The target is a DUF1844 domain-containing protein from bacteria, one of the many families named for a domain of unknown function. The binder is an antibody Fv, a heavy and a light chain. Both the structures and the outcomes described here are computed predictions; no experiment has tested them.

Target sequence: MSQEKATFIHLIVSMAEAAYVNLGVVEDPFTKKKAKDLKQAKYTIDMLEVLKEKTKGNLNKEEEELFDEVLYDLRVRYLEESKQSG

Starting binder, heavy then light chain: VH: QVQLQQSGDDLVKPGASVKLSCKASGYTFTFLLLDWIKQRPGQGLEWIGRILRLIRLAYYNEIFKGKATLTVDISSSTAYIQLSSLSSEDSAVYFCARLRGKKRSLEYWGQGTSVTVSS VL: DIQMTQSPASLSASVGETVTITCRTSGDVENRVAWYQQKQGKSPQLLVYNADSLADGVPSRFSGSGSVTQYTLKISSLQPEDFGNYYCQHSDNNRVTFGGGTKVEIK

A model of the two together, with the target as the first chain:
């Protein structure tokens, strides 16, 4: 990531990382443990959906492709992790 | 245009390790999923594993666990595969390829790196 | 794990013929099947994704079909540049499986 400059891609990445942690597929960077919080994961994914809608028409090609691919991957993993928990 | 440029061919000794690179050009952040594939001479394609670049999470074909290690340097848009404890069975062409989530397919392939393990 | 059985292993055909390659899966893969062409000494190239969607720049003589556990790649009016190896592939979130391949040779 660009560590010296805030970008829209950095915002997408930061929110996505939080969602992946809450899906339990990666360790929480502070606790170093995996834990599922599917309600928080869904909330974060929903926030990304709102963000995509509010930025519609204002993204460059790279931003749009990453956003689409990240949301798709998160949605599929959410469904998969929900199935395992239920 | 998006391209995956792989490191040059290697001749290595049995028991050694080798680290191969795969550098993306064009879009630095559009490569969410990157896969590695092995092809022995005259044989088919064998999936090694996948790395989710954003969070550096790797998934492995069971038979490559302990053999292959996938890493990524996001700042240089370069992915790596390290192959350990090399033997003649590791002599192959190694490809990197971008997986497109919606397409569930490997849309862009690198040119391949030939690794030869001399006995 | 999903297993993929690709047939035939090889076939010979003349320019202008129509050929069909089949891939059978050990379970329902929900159309998550792709097809690749690989010419000698080259990287594979995507032909078809999601069972029946043609990749960008691929000639319309290539078509994919199938569902559930049986998937087919059809090459209509075979051209000289179509000779080579073909692979089916299934992918889910964490795994990729390739078929054994089909060598298409000039008769």
């Amino acid at each position: 990531m660009s560590q010296e400059k805030a970008t829209f891609i950095h915002l997408i990445v930061s929110m996505a990382e939080a969602a992946y942690v809450n899906l339990g597929v990666v360790e929480d960077p502070f606790t170093k443990k995996k834990a599922k919080d599917l309600k928080q994961a869904k909330y974060t994914i929903d926030m990304l959906e709102v963000l995509k809608e509010k930025t519609k028409g204002n993204l460059n090609k790279e931003e749009e492709e990453l956003f689409d691919e990240v949301l798709y991957d998160l949605r599929v993993r959410y469904l998969e992790e929900s199935k395992q928990s239920g | 245009q998006v391209q995956l440029q792989q490191s040059g061919d290697d001749l290595v000794k049995p028991g050694a390790s080798v680290k191969l690179s795969c550098k993306a050009s064009g879009y630095t952040f559009t490569f969410l999923l990157l896969d590695w594939i092995k092809q022995r001479p005259g044989q088919g394609l064998e999936w090694i594993g996948r790395i989710l670049r954003l969070i550096r999470l790797a998934y492995y074909n069971e038979i490559f666990k302990g053999k292959a290690t996938l890493t990524v340097d996001i700042s240089s848009s370069t992915a790596y595969i390290q192959l350990s404890s090399l033997s003649s069975e590791d002599s192959a062409v190694y490809f990197c390829a971008r997986l497109r989530g919606k397409k569930r397919s490997l849309e862009y392939w690198g040119q391949g790196t030939s690794v030869t393990v001399s006995s | 794990d999903i297993q993929m059985t690709q047939s035939p292993a090889s076939l010979s055909a003349s320019v202008g013929e129509t050929v069909t390659i089949t891939c059978r899966t050990s379970g329902d893969v929900e159309n998550r099947v792709a097809w690749y062409q690989q010419k000698q000494g080259k990287s594979p190239q995507l032909l078809v994704y999601n069972a029946d969607s043609l990749a960008d720049g691929v000639p319309s003589r290539f078509s994919g079909s199938g569902s559930v556990t049986q998937y087919t790649l059809k090459i209509s009016s075979l051209q000289p540049e179509d000779f080579g190896n073909y692979y089916c592939q299934h992918s889910d979130n964490n795994r990729v499986t390739f078929g054994g391949g089909t060598k298409v040779e000039i008769k």

Residues are numbered sequentially along each chain. The site is mostly helical. One stretch offers V13, A16, E17 and Y20, with V25 and V26 in a loop just after. Another runs from E64 to K83 and mixes acids (E65, E69, D73, E80), bases (R75, R77, K83) and greasy or aromatic residues (L66, V70, Y72, V76, L79). A binder here meets oily patches and charges side by side. Its loops are called H1 to H3 on the heavy chain and L1 to L3 on the light. Each step starts from the template, the best design so far.

## Step 1: H2 and L3

How would you characterise the predicted impact of heavy L to F at position 54 (H2) and light D to Y at position 92 (L3) on the bound state?

The bound state is predicted to be strongly destabilised, so the template stays. In the template, heavy L54 packs against the target's V13, while light D92 has no lasting contact. The model gives no trustworthy pose for the variant, so its new contacts can't be read. One possibility is that the bulkier ring of F fits poorly where L sat, but the two mutations are not separated here.

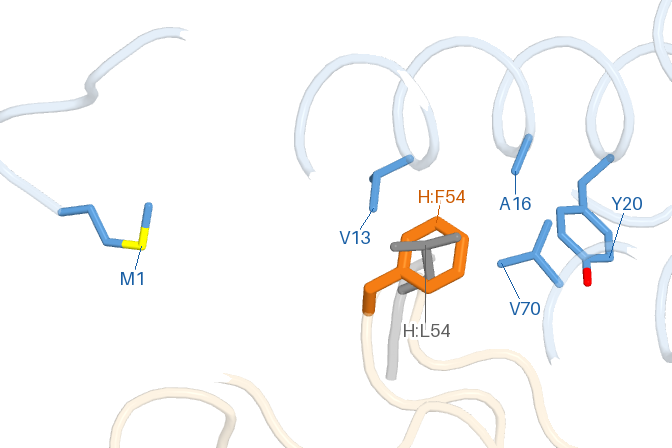
Heavy L to F at position 54 near the target's V13, A16 and Y20, with the old side chain gray, the new one orange and target residues blue. The close-ups each come from a single predicted structure, whose polar contacts are dashed; the discussion ignores those that don't recur across predictions.

## Step 2: H2 and H3

Are heavy L to I at position 52, Y to R at position 59 (both H2) and R to Y at position 100 (H3) predicted to confer improved recognition of the target?

No, recognition is predicted to worsen, and the template stays. It has L52 packed on the target's Y20, Y59 both packed on and hydrogen-bonded to R77, and R100 in a salt bridge with E69. The variant's pose is again too uncertain to interpret. On charge alone, R59 would probably sit badly near R77, and Y100 cannot replace the salt bridge.

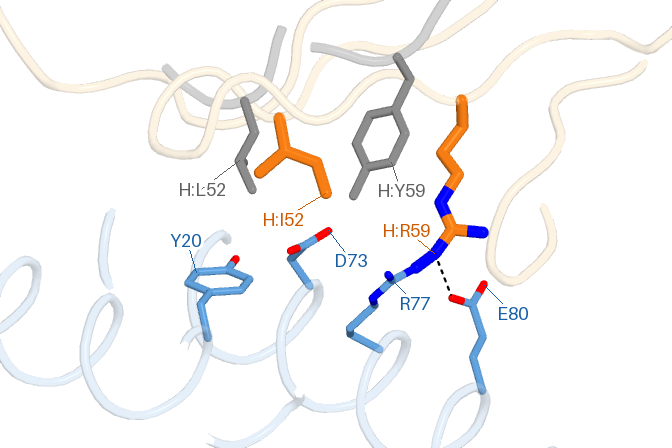
Heavy L to I at position 52 and Y to R at position 59, with the target's Y20, D73, R77 and E80.

## Step 3: H1 and H2

True or false: heavy T to F at position 30 (H1) with L to N at position 52 (H2) is predicted to boost the binder's affinity for the target.

True, affinity is predicted to go up, and this variant becomes the template. T30 had packed on the target's E62; F30 packs on M1. L52 had packed on Y20; N52 instead hydrogen-bonds to Y20 and D73. The whole pose shifts, bringing heavy L33 against Y72 and D73 while G101 and R104 lose hydrogen bonds. A polar N probably suits the polar groups of Y20 and D73, though the share owed to each mutation is unknown.

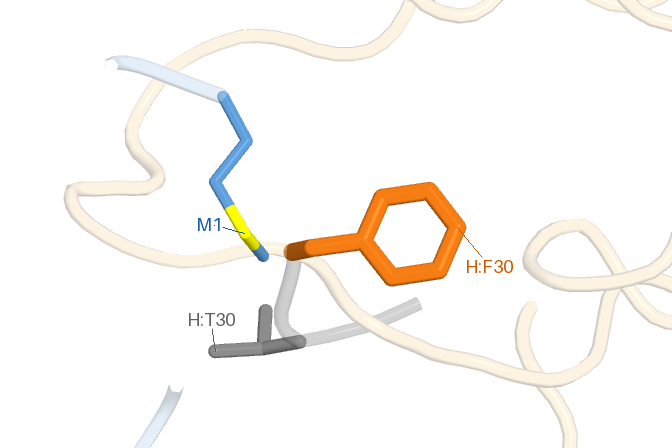
Heavy T to F at position 30 beside the target's M1, with the old binder laid onto the new pose.

## Step 4: H1 and L3

Is the target predicted to be bound less tightly after heavy L to K at position 32, L to E at position 33 (both H1) and light N to V at position 93 (L3)?

Yes, much less tightly, according to the prediction, so the template stays. There, heavy L32 packs on the target's E69 and V70, and its backbone hydrogen-bonds to E69. L33 packs on Y72 and D73, while light N93 makes only light contact. No dependable pose emerges for the variant. A likely problem is E33, which would bring a negative charge towards D73.

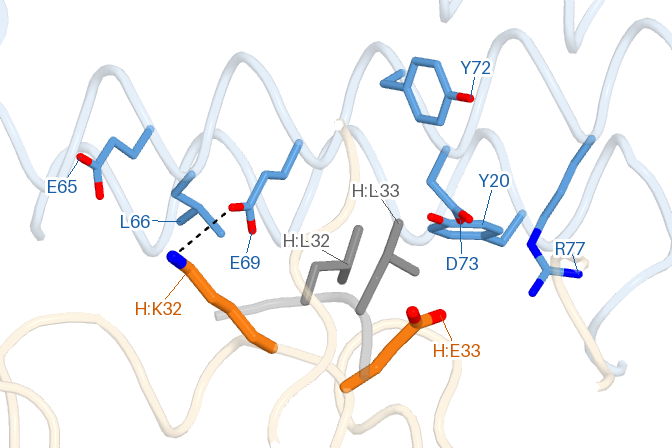
Heavy L to K at position 32 and L to E at position 33, with the target's L66, E69, V70, Y72 and D73.

## Step 5: H1 and L3

Is the variant with heavy L to A at position 33 (H1) and light N to Y at position 94 (L3) predicted to bind the target more strongly?

No, it is predicted to bind far more weakly, and the template stays. On the light chain, Y94 looks busier than N94 did: it packs on and hydrogen-bonds to the target's R77 and E80. On the heavy chain, A33 loses the packing L33 had on Y72 and D73, and contacts by L54, Y59 and L99 disappear too. The small A probably leaves too little oily surface, a loss the new Y does not make good.

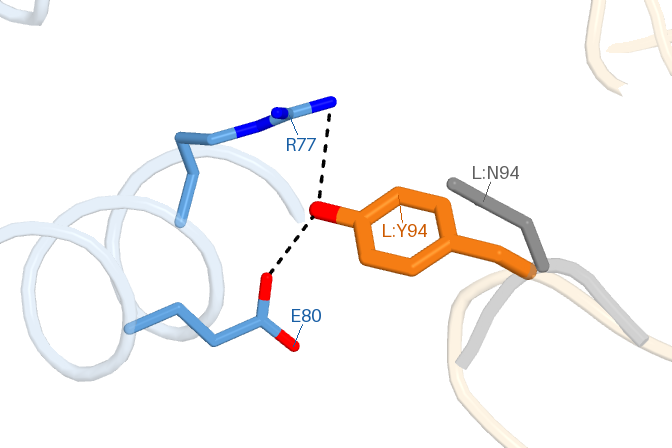
Light N to Y at position 94 with the target's R77 and E80, the old binder laid onto the new pose.

## Step 6: L3

How would you characterise the predicted impact of light D to Y at position 92, N to Q at position 93 and R to P at position 95 (all L3) on the bound state?

The bound state is predicted to be stabilised, and this variant becomes the template. D92 had no steady contact, whereas Y92 packs on the target's L79. N93 only grazed its neighbours; Q93 hydrogen-bonds to K83. Position 95 touches nothing steadily before or after. Heavy R50 also gains contact with Y72, and heavy Y59 moves from R77 to E80. Swapping a charged D for an aromatic Y plausibly suits greasy L79, but the three mutations came together.

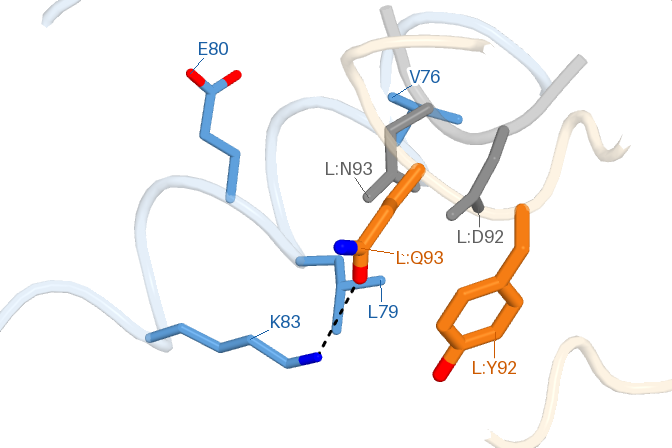
Light D to Y at position 92 and N to Q at position 93, with the target's V76, L79, E80 and K83.

## Step 7: H3 and L3

Are heavy K to G at position 102 (H3), light S to F at position 91 and light N to Y at position 94 (both L3) predicted to confer improved recognition of the target?

No; recognition is predicted to be essentially unaffected, and the template stays. G102 keeps only a trace of the packing K102 had on the target's D68. F91 retains S91's contacts with Y72, including the backbone hydrogen bond. Y94 still packs on V76 and adds a hydrogen bond to D73. Heavy R50 stops packing on Y72. Gains and losses may offset each other, but the contacts don't settle it.

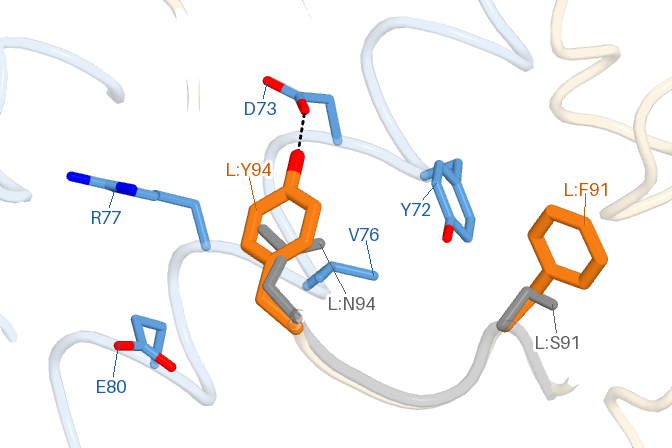
Light S to F at position 91 and N to Y at position 94, with the target's Y72, D73, V76, R77 and E80.

## Step 8: H1 and H3

True or false: heavy T to N at position 28, F to K at position 31 (both H1) and K to N at position 102 (H3) are predicted to boost the binder's affinity for the target.

False; affinity is predicted to stay about level, and the template is kept. T28 scarcely reached the target's E62, and N28 finds no steady partner. F31 and K31 both make only marginal contact around E69. N102 packs on D68 just as K102 did. With so little changed at the surface, a flat result is unsurprising.

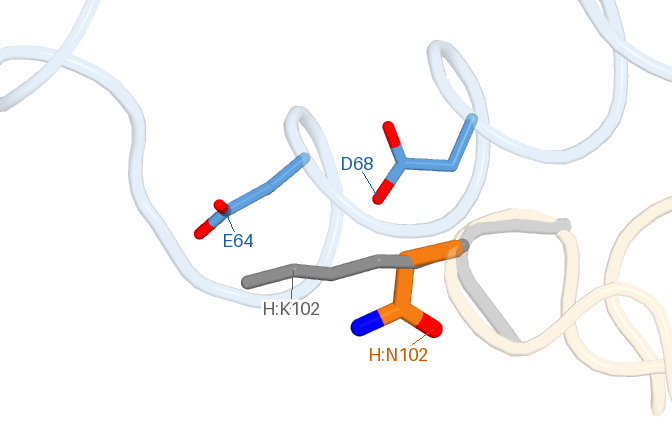
Heavy K to N at position 102, with the target's E64 and D68.

## Step 9: H1

Is the target predicted to be bound less tightly after heavy F to L at position 30, L to S at position 32 and L to S at position 33 (all H1)?

Yes, less tightly, by prediction, and the template stays. L32 and L33 had packed on the target's E69, with L32 also on V70 and L33 on Y72 and D73; both backbones hydrogen-bonded to E69. The two S residues keep only faint contact. Position 30 moves from L66 to E62, and F31 picks up E69 and V70. Small, polar S probably cannot replace the oily surface of L.

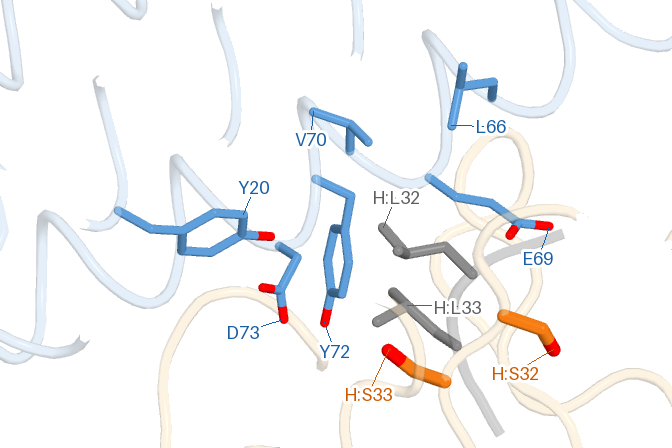
Heavy L to S at positions 32 and 33, with the target's L66, E69, V70, Y72 and D73.

## Step 10: H2, H3 and L3

Is the variant with heavy Y to H at position 59 (H2), heavy L to R at position 99 (H3) and light Y to I at position 92 (L3) predicted to bind the target more strongly?

No, it is predicted to bind far more weakly, and the template stays. H59 packs on the target's R77 where Y59 packed on E80. R99 still packs on Y72, as L99 did, while I92 only brushes L79, which Y92 had covered. Even a new salt bridge from heavy K102 to E64 does not rescue the prediction. The smaller, non-aromatic I may cover L79 less well, but blame can't be divided among the three.

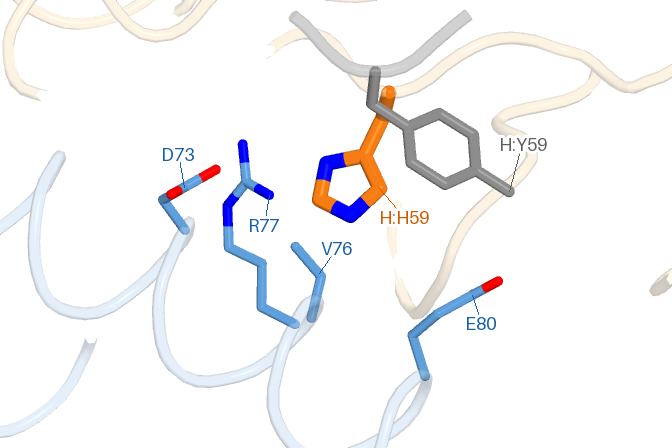
Heavy Y to H at position 59, with the target's D73, V76, R77 and E80.

## Step 11: H1 and H2

How would you characterise the predicted impact of heavy L to A at position 33 (H1), N to L at position 52 and L to F at position 54 (both H2) on the bound state?

The bound state is predicted to be destabilised, and the template stays. A33 keeps a backbone hydrogen bond to the target's E69 but loses its packing. L52 packs on Y20 and D73, giving up N52's hydrogen bonds to both. F54 actually gains neighbours, touching A16, Y20 and V70 as well as V13. Heavy L32, however, loses its contacts with E69 and V70. Oily L probably suits D73 less well than polar N does.

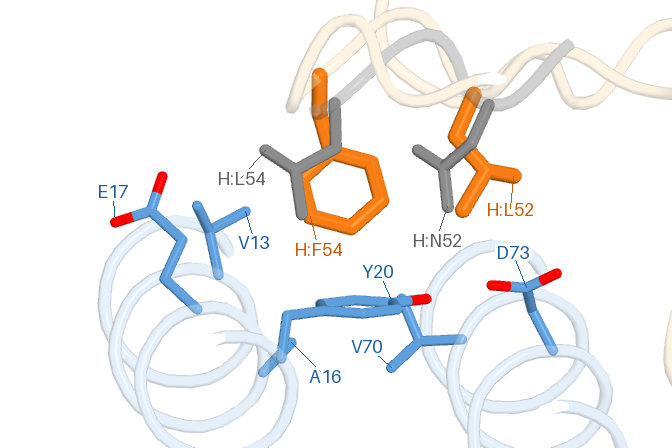
Heavy N to L at position 52 and L to F at position 54, with the target's V13, A16, Y20, V70 and D73.

## Step 12: L1 and L3

Are light R to E at position 32 (L1), S to F at position 91 and N to Y at position 94 (both L3) predicted to confer improved recognition of the target?

Yes, recognition is predicted to improve, and this variant becomes the template. R32 sat close to the target's R75, like charge facing like; E32 forms a salt bridge with it. F91 keeps the contacts with Y72, and Y94 adds a hydrogen bond to D73 while still packing on V76. Heavy L32 and L33 lose their backbone hydrogen bonds to E69. The charge reversal at 32 is a plausible contributor, since the same two L3 mutations gave no gain in step 7, though there they came with G102.

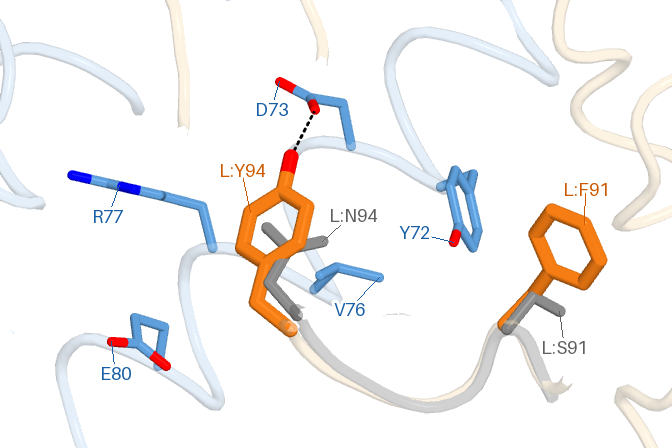
Light S to F at position 91 and N to Y at position 94, with the target's Y72, D73, V76, R77 and E80.

## Step 13: H3 and L3

True or false: heavy R to I at position 104 (H3), light Q to V at position 93 and light Y to I at position 94 (both L3) are predicted to boost the binder's affinity for the target.

False; affinity is predicted to stay about level, and the template is kept. I104 still packs on the target's Y72 and removes a positive charge from near R75. V93 packs on L79, which Q93 only grazed. I94 holds on to V76 but drops the hydrogen bond to D73, while heavy Y59 gains one there. These small trades may roughly cancel.

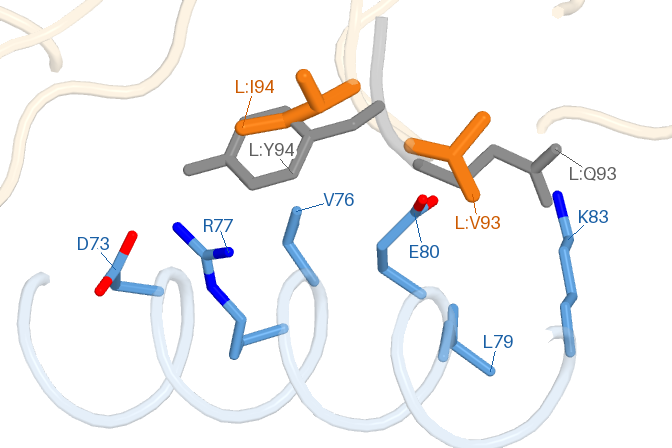
Light Q to V at position 93 and Y to I at position 94, with the target's D73, V76, L79 and K83.

## Step 14: H3 and L3

Is the target predicted to be bound less tightly after heavy R to H at position 98, heavy G to H at position 101 (both H3) and light Y to M at position 94 (L3)?

Yes, much less tightly, the model predicts, and the template stays. R98 had salt bridges with the target's E65 and E69; H98 has just a hydrogen bond to E69. H101 gains packing on E65, D68 and E69, and M94 keeps V76 but loses D73. The weaker positive character of H at 98 is a reasonable suspect, though H101 may also matter.

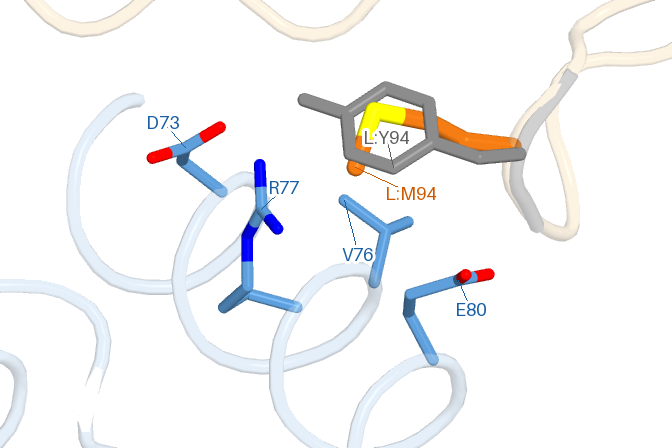
Light Y to M at position 94, with the target's D73, V76, R77 and E80.

## Step 15: H2

Is the variant with heavy I to L at position 55, L to Y at position 57 and Y to L at position 59 (all H2) predicted to bind the target more strongly?

No, it is predicted to bind far more weakly, and the template stays. L55 still packs on the target's Y20 but loses V26. Y57 gives up V25 for glancing contacts elsewhere. L59 barely reaches R77, where Y59 had packed on R77 and E80 and hydrogen-bonded to E80. L has no polar group to replace that hydrogen bond, which may explain part of the fall.

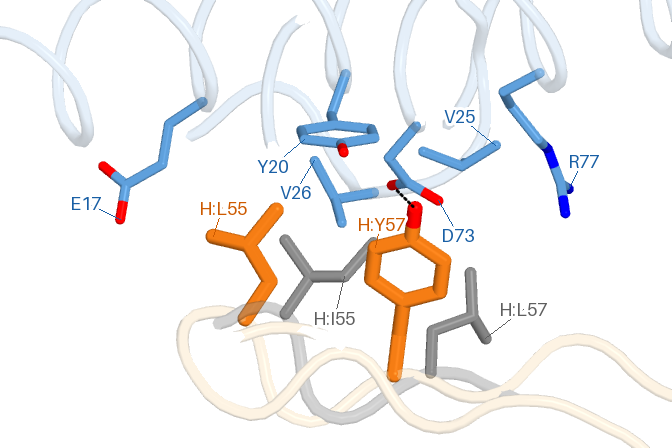
Heavy I to L at position 55 and L to Y at position 57, with the target's Y20, V25, V26, D73 and R77.

The best design overall is therefore the step 12 variant, predicted to bind far better than the starting one.

Final binder, heavy then light chain: VH: QVQLQQSGDDLVKPGASVKLSCKASGYTFFFLLLDWIKQRPGQGLEWIGRINRLIRLAYYNEIFKGKATLTVDISSSTAYIQLSSLSSEDSAVYFCARLRGKKRSLEYWGQGTSVTVSS VL: DIQMTQSPASLSASVGETVTITCRTSGDVENEVAWYQQKQGKSPQLLVYNADSLADGVPSRFSGSGSVTQYTLKISSLQPEDFGNYYCQHFYQYPVTFGGGTKVEIK

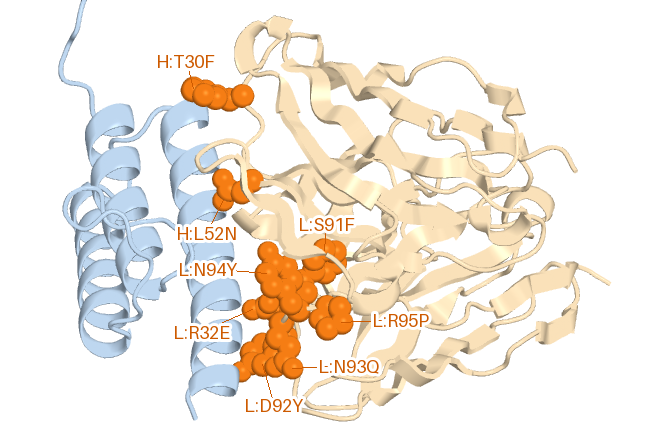
The whole final complex, target pale blue and binder pale orange, with side chains that differ from the start as orange spheres.

## What this target wants

The predictions favor an oily heavy-chain core. L32 and L33 cover the target's L66, V70 and D73 region, and every set that replaced L33 with A, S or E lost ground. L54 sits on V13, and both sets carrying F there fell, even when F made more contacts. I55 and L57 serve Y20 and the V25–V26 loop, though they were tested only together.

Around that core, polar groups need matching. N52 pairs with Y20 and D73, and Y59 works beside R77 and E80; sets with R, H or L at 59 all did worse. In H3, positive R98 and R100 answer the acids E65 and E69.

On the light chain, the predictions favor E32 opposite R75, F91 on Y72 and Y92 on L79. Position 94 seems to tolerate Y or I, and 93 Q or V, though V at 93 was also part of the set that failed in step 4. Heavy 28, 31 and 102 also look forgiving.

Avoid acids near D73, positive charges near R75 or R77 without a compensating partner, and small side chains at heavy 33. Most mutations arrived in groups, so treat these as leads to test one at a time.